# Mutations in a minibinder against a Flavobacteriales four helix bundle protein

Target, a four helix bundle protein from Flavobacteriales (possibly one domain of it): MVLSKKGCNLLLMPLYIENVRRAIHSMLNDVVEQSFAHVLAYPVDDESAHRLIKKANKSLKRIVLQAKQDNLIQDENLKQAALRNCVKQAQRTSLELLSELQVLRRNQLTLKQ

Starting binder, 73 residues: VLSFYIDYRKEQLEDYKEELEEYKEELKELKSEEGGDEERKERIERVEDEIEYLERVIERIKDEIKELEEIME

A model of the two together, with the target as the first chain:
């Protein structure tokens, strides 16, 4: 699958709004699932997990709306860059929320030692 | 906390149903235009794939909600 070294960049798959939407949902729903699983194991953290789930859902809706707006961009290069930024934003938000959850997990594991 | 998670899934279910209806309307519009060029054919296929995907996700979420509500009994 080699046409030339320069041709490899031209073989990058473009992002379609459907793929972007699925990726955003996957990453942020993962936060929700893990937060829920944490509460099942440690009910004392119920309020913190609720907050994480609300943040994840709010971010999900905001980023999907942004992606829908960016999908209307006429310049294909600008549209592709904007859609990739939406995915990166969902990734960054997911990592931030998972980091908050990890603090909760470490606190509970420390108490059990 | 279980009721909160069920509410989240119900909200998510409604969002997916809205997306599904939007894609079904787009598909209807795309198929009503005769003489489909290659770009329109490709869009039809992508829309059909997304409809199938959304239908599967919607059914999975409905089943999950049903199971969770039975646990609450």
């Amino acid at each position: 699958m080699v046409l030339s070294k320069k041709g490899c960049n031209l073989l990058l798959m473009p992002l379609y709004i459907e793929n972007v939407r699925r990726a955003i949902h996957s990453m942020l729903n993962d936060v929700v699932e893990q937060s829920f699983a944490h509460v099942l194991a440690y009910p004392v953290d119920d309020e913190s997990a609720h907050r994480l789930i609300k943040k994840a859902n709010k971010s999900l809706k905001r980023i999907v709306l942004q992606a829908k707006q960016d999908n209307l961009i006429q310049d294909e290069n600008l549209k592709q860059a904007a859609l990739r930024n939406c995915v990166k934003q969902a990734q960054r938000t997911s990592l931030e929320l998972l980091s908050e959850l990890q603090v909760l997990r470490r606190n509970q594991l420390t108490l059990k030692q | 906390v279980l009721s909160f998670y069920i509410d989240y899934r119900k909200e998510q279910l409604e969002d997916y149903k809205e997306e599904l209806e939007e894609y079904k309307e787009e598909l209807k519009e795309l198929k009503s235009e005769e003489g489909g060029d290659e770009e329109r054919k490709e869009r039809i296929e992508r829309v059909e794939d997304e409809i199938e995907y959304l239908e599967r996700v919607i059914e999975r979420i409905k089943d999950e909600i049903k199971e969770l509500e039975e646990i609450m009994e």

The site was largely helical. At one end, target V32, F36, V39, H50 and I53 formed a mostly nonpolar surface that met the binder's N-terminus and the start of helix 1. Further along, helix 1 faced target H25, N29, N57 and K61. At the other end, binder helices 1 and 2 met a charged patch containing target E18, R21 and R22.

All structures and binding effects were computed, not measured. Each variant was made from, and compared with, the best design so far, called the template.

## L2F and R46W

L2F with R46W was predicted to be deleterious. In helix 1, F2 kept the leucine's contact with target F36 and also reached L40. In helix 2, R46 had hydrogen-bonded to target Y16; W46 lost that bond but formed others to target E18 and the K6 backbone. Binder Y8 also lost its hydrogen bond to target N29. Removing a positive charge beside E18 may have been costly, but neither mutation was isolated.

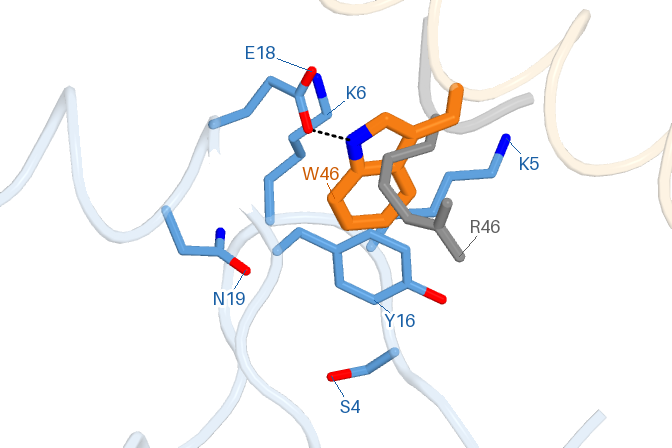
R46W near target K5, K6, Y16 and E18, with the old side chain gray, the new one orange and target residues blue. Each close-up shows one of several predicted models, with close polar atoms joined by dashes; the text goes by what most predictions agree on, which may be fewer bonds.

## E19W

Computed binding went down with E19W. This helix 1 glutamate had formed salt bridges with target R21 and K68, whereas the tryptophan lay against R21, H25 and V64. A bulky, rigid ring may be a poor fit for this largely polar spot.

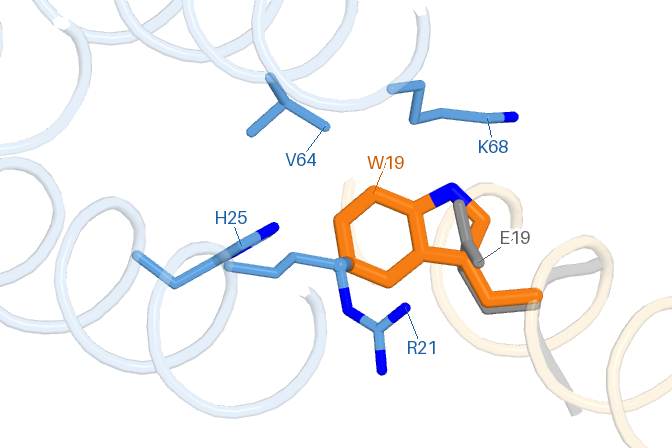
E19W with target R21, H25, V64 and K68.

## V1I and Y53V

Combining V1I and Y53V was predicted to be damaging. At the N-terminus, I1 retained target V39 and exchanged the contact with D46 for one with F36. In helix 2, Y53 had rested against target R22, which the shorter valine only grazed. Binder Y23 also lost its contacts with target E18. An aromatic ring suits the flat end of an arginine, so its removal may have mattered, although either mutation could be responsible.

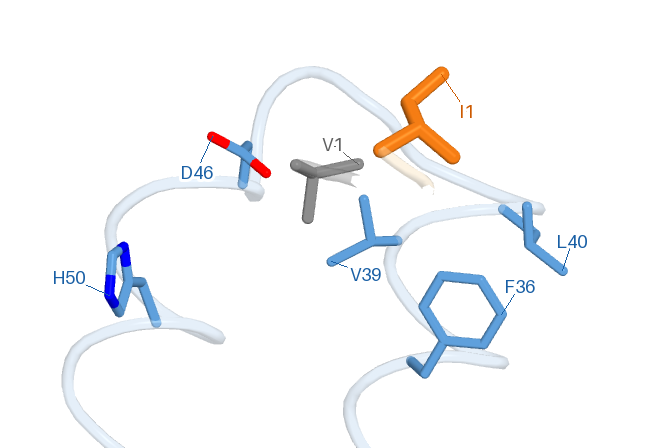
V1I with target F36, V39 and D46.

## V1N

V1N was predicted to be beneficial. The valine had packed against target V39 and D46, while the asparagine instead made a backbone hydrogen bond with D46. Binder Q12 also gained a hydrogen bond to target N29. A polar residue may suit this terminal position beside an aspartate. The variant became the template.

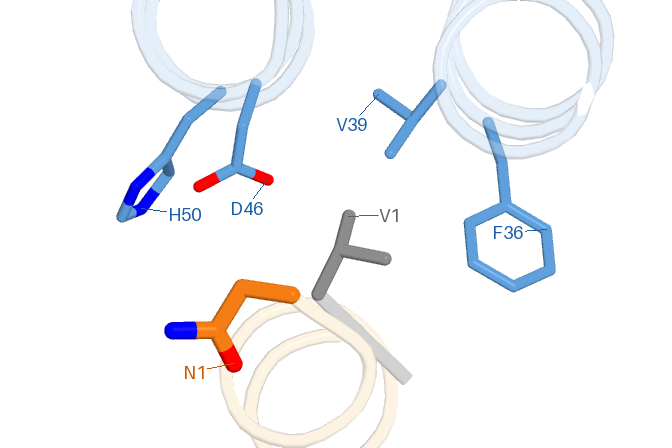
V1N with target V39, D46 and H50.

## E11R and D49F

With E11R and D49F, computed binding fell sharply. E11, in helix 1, had formed a salt bridge with target K61, but the arginine found no lasting partner. Position 49, in helix 2, only brushed target R22 before and after. The hydrogen bonds from binder N1 and Y23 to target D46 and E18 were also lost. Charge reversal beside K61 is the likelier cause, though it was not tested alone.

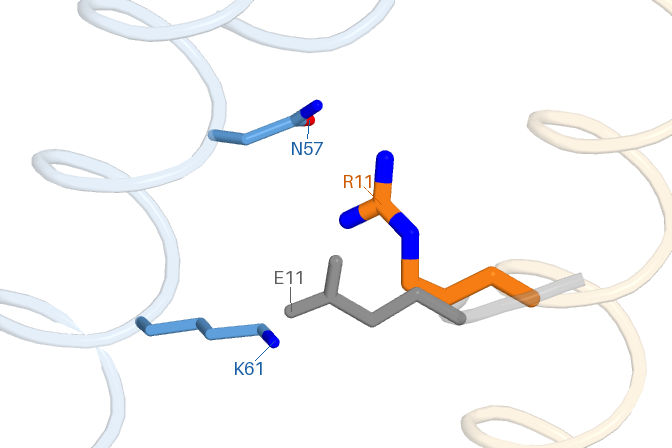
E11R with target N57 and K61.

## E50K

E50K was predicted to be strongly deleterious. In the template, this helix 2 glutamate lay against target E18 and formed a salt bridge with R22. The variant could not be placed on the target with confidence, so its contacts were unknown. Losing the negative charge beside the target's arginines, and adding a positive one, plausibly undermined the interface.

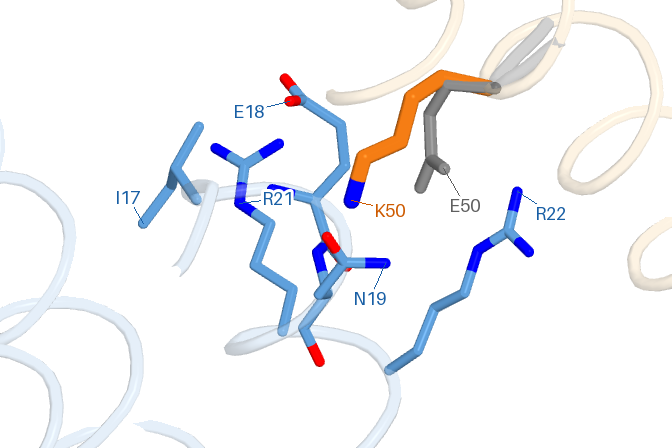
E50K, laid onto the earlier design's pose, with target E18, R21 and R22.

## Y8W and R9K

Computed binding went up with Y8W and R9K, both in helix 1. Y8 had hydrogen-bonded to target N29 and packed against V32, I53 and N57. W8 covered L28, N29, V32 and I53 and hydrogen-bonded to N57. K9 lost the arginine's salt bridge with target E33 and made no persistent contact. Binder Q12 switched its hydrogen bond from target N29 to K61.

The indole offers both a broad nonpolar face and a hydrogen-bond donor, which may suit this mixed surface, but its contribution was not separated from that of R9K. Both mutations were carried into the new template.

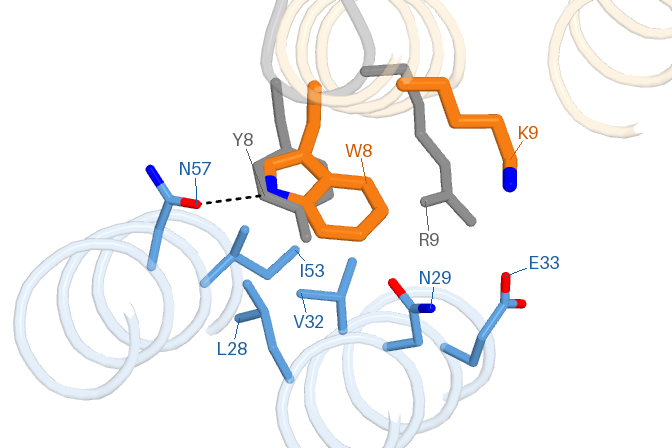
Y8W and R9K with target L28, N29, V32, E33, I53 and N57.

## Q12K

The prediction for Q12K was deleterious. The helix 1 glutamine had hydrogen-bonded to target K61, whereas the lysine bonded to H25 and N29. Binder W8 shifted from target L28 toward E33 and F36. A lysine side chain cannot accept a hydrogen bond from K61, and the new bonds apparently did not compensate.

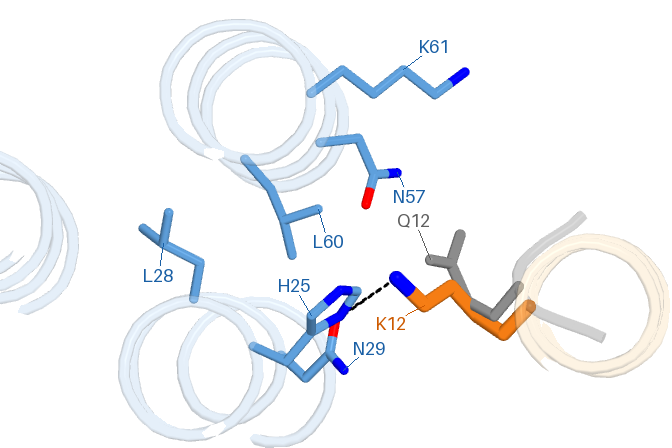
Q12K with target H25, N29 and K61.

## S3K and Q12K

Pairing S3K with Q12K lowered computed binding. Position 3, early in helix 1, had no steady target contact as either residue. K12 gave up the bond to target K61 for one to N29. Since Q12K was unfavorable alone, it could account for this result.

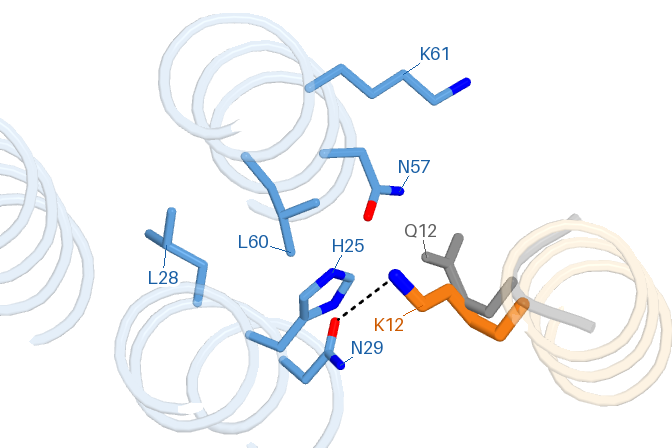
Q12K, in the variant also carrying S3K, with target H25, N29 and K61.

## Q12W

Q12W was predicted to be damaging. W12 lost the bond to target K61, packed against N29, V32 and N57, and hydrogen-bonded to N57. Binder W8 meanwhile lost contact with target L28, N29 and V32, suggesting that the two rings competed for one surface. Like lysine, tryptophan lacks the glutamine's acceptor for K61.

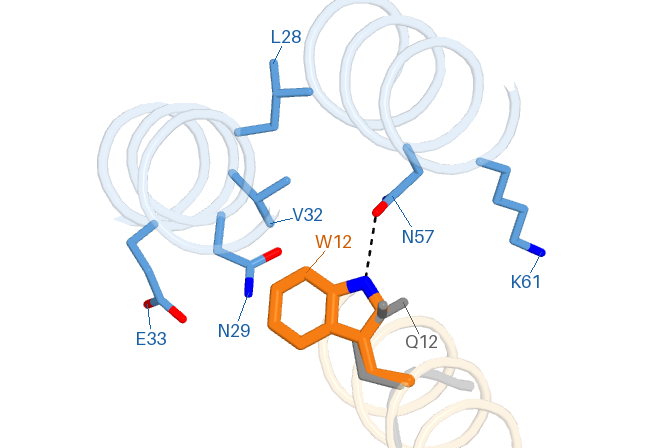
Q12W with target N29, V32, N57 and K61.

## F4A and E19M

Together, F4A and E19M were predicted to be neutral, and the template was kept. F4, in helix 1, had covered target H50, I53 and K54, while alanine made only glancing contacts. M19 lost the salt bridges to target R21 and K68 but lay along R21 and H25. Binder R46 gained a salt bridge with target E18. Flexible methionine may fit where tryptophan did not, although opposing effects of the two mutations could have cancelled.

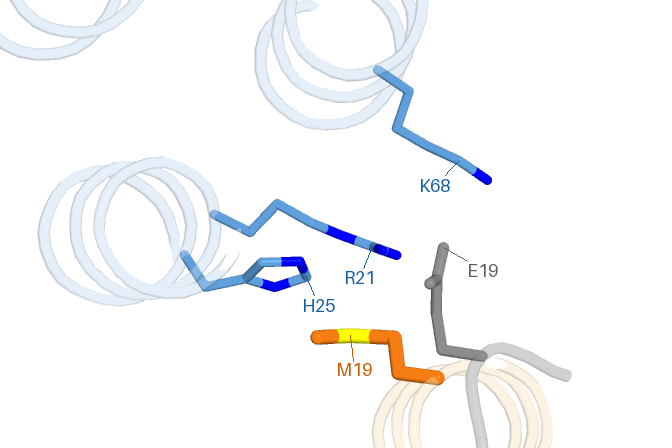
E19M with target R21, H25 and K68.

## E26K

E26K left computed binding essentially unchanged and was not retained. Neither residue at this helix 1 position engaged the target steadily, which probably made its charge unimportant.

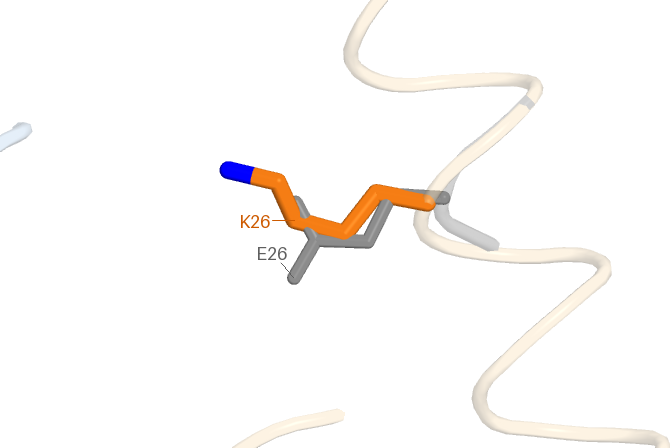
E26K, with no target residue close enough to be drawn.

## E26K and E33K

E26K with E33K, the latter in a binder loop, was predicted to be tolerated. Neither position held a target contact before or after. Binder R43 lost its salt bridge with target E18 at no evident cost. The template stayed as it was.

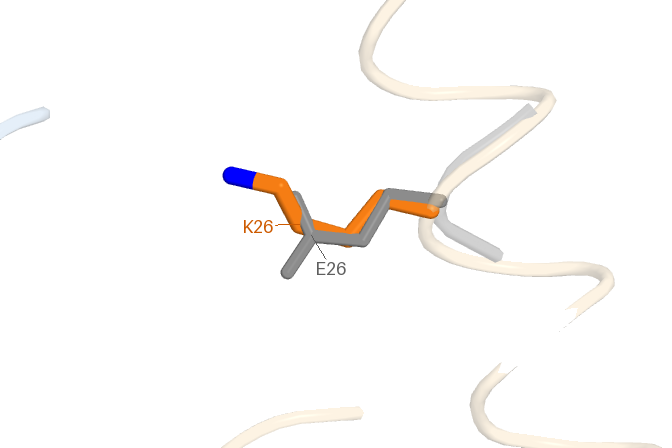
E26K, in the variant also carrying E33K, with no target residue close enough to be drawn.

## E50L

Computed binding dropped steeply with E50L. Leucine preserved the packing against target E18 but lost the salt bridges that E50 made with R21 and R22 in this template. Because a neutral and a positive replacement were both very costly, the carboxylate itself appeared to be needed.

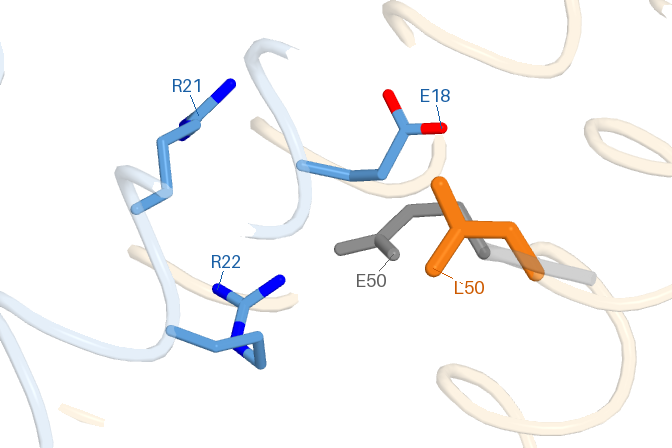
E50L with target E18, R21 and R22.

## S3K

Alone, S3K was predicted to be neutral and was not adopted. Neither serine nor lysine made lasting contact with the target, supporting Q12K as the cause of the earlier pair's decline.

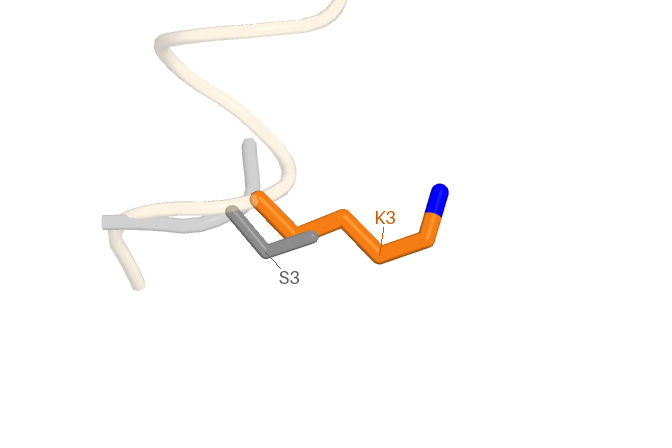
S3K, with no target residue close enough to be drawn.

## V47A and E55K

V47A with E55K made no appreciable difference to computed binding, so the template was retained. Both helix 2 positions lacked steady target contacts before and after mutation.

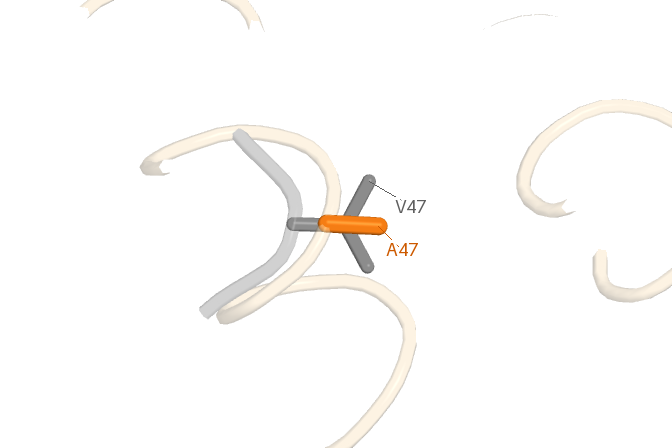
V47A, with no target residue close enough to be drawn.

## Final design

The best design carried V1N, Y8W and R9K: NLSFYIDWKKEQLEDYKEELEEYKEELKELKSEEGGDEERKERIERVEDEIEYLERVIERIKDEIKELEEIME

It was predicted to bind better than the starting binder, and its interface was modelled with confidence. The N1 bond to target D46 was not among its steady contacts, leaving the basis of that mutation's benefit uncertain.

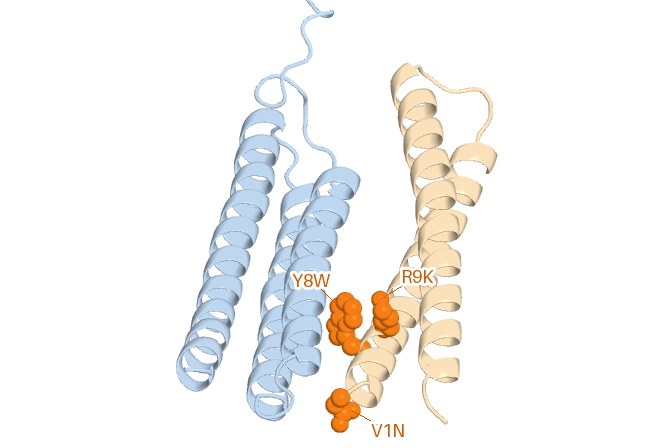
The final complex, with the target pale blue, the binder pale orange and side chains that differ from the start as orange spheres.

## What the predictions favor

The predictions most clearly favored glutamate at binder position 50, facing target R21 and R22. They also favored glutamine at position 12 and, less certainly, an acid at position 11, both facing target K61. Tryptophan at position 8, tested only with K9, suited the surface around target L28, V32, I53 and N57, and asparagine was preferred to valine at position 1.

Binder L2 and Y5 covered target F36, while D15 paired with K61 and Y23 bonded to E18 and R21, though none was tested alone. Binder R46 and Y53, beside target Y16 and R22 respectively, seem worth keeping, on evidence from double mutants only.

The predictions argued against removing the charge at position 50, placing positive residues at 11, 12 or 50, and putting tryptophan at 12 or 19. New contacts did not by themselves improve computed binding, and the changes at binder positions 3, 26, 33, 47 and 55, away from the interface, were tolerated without benefit.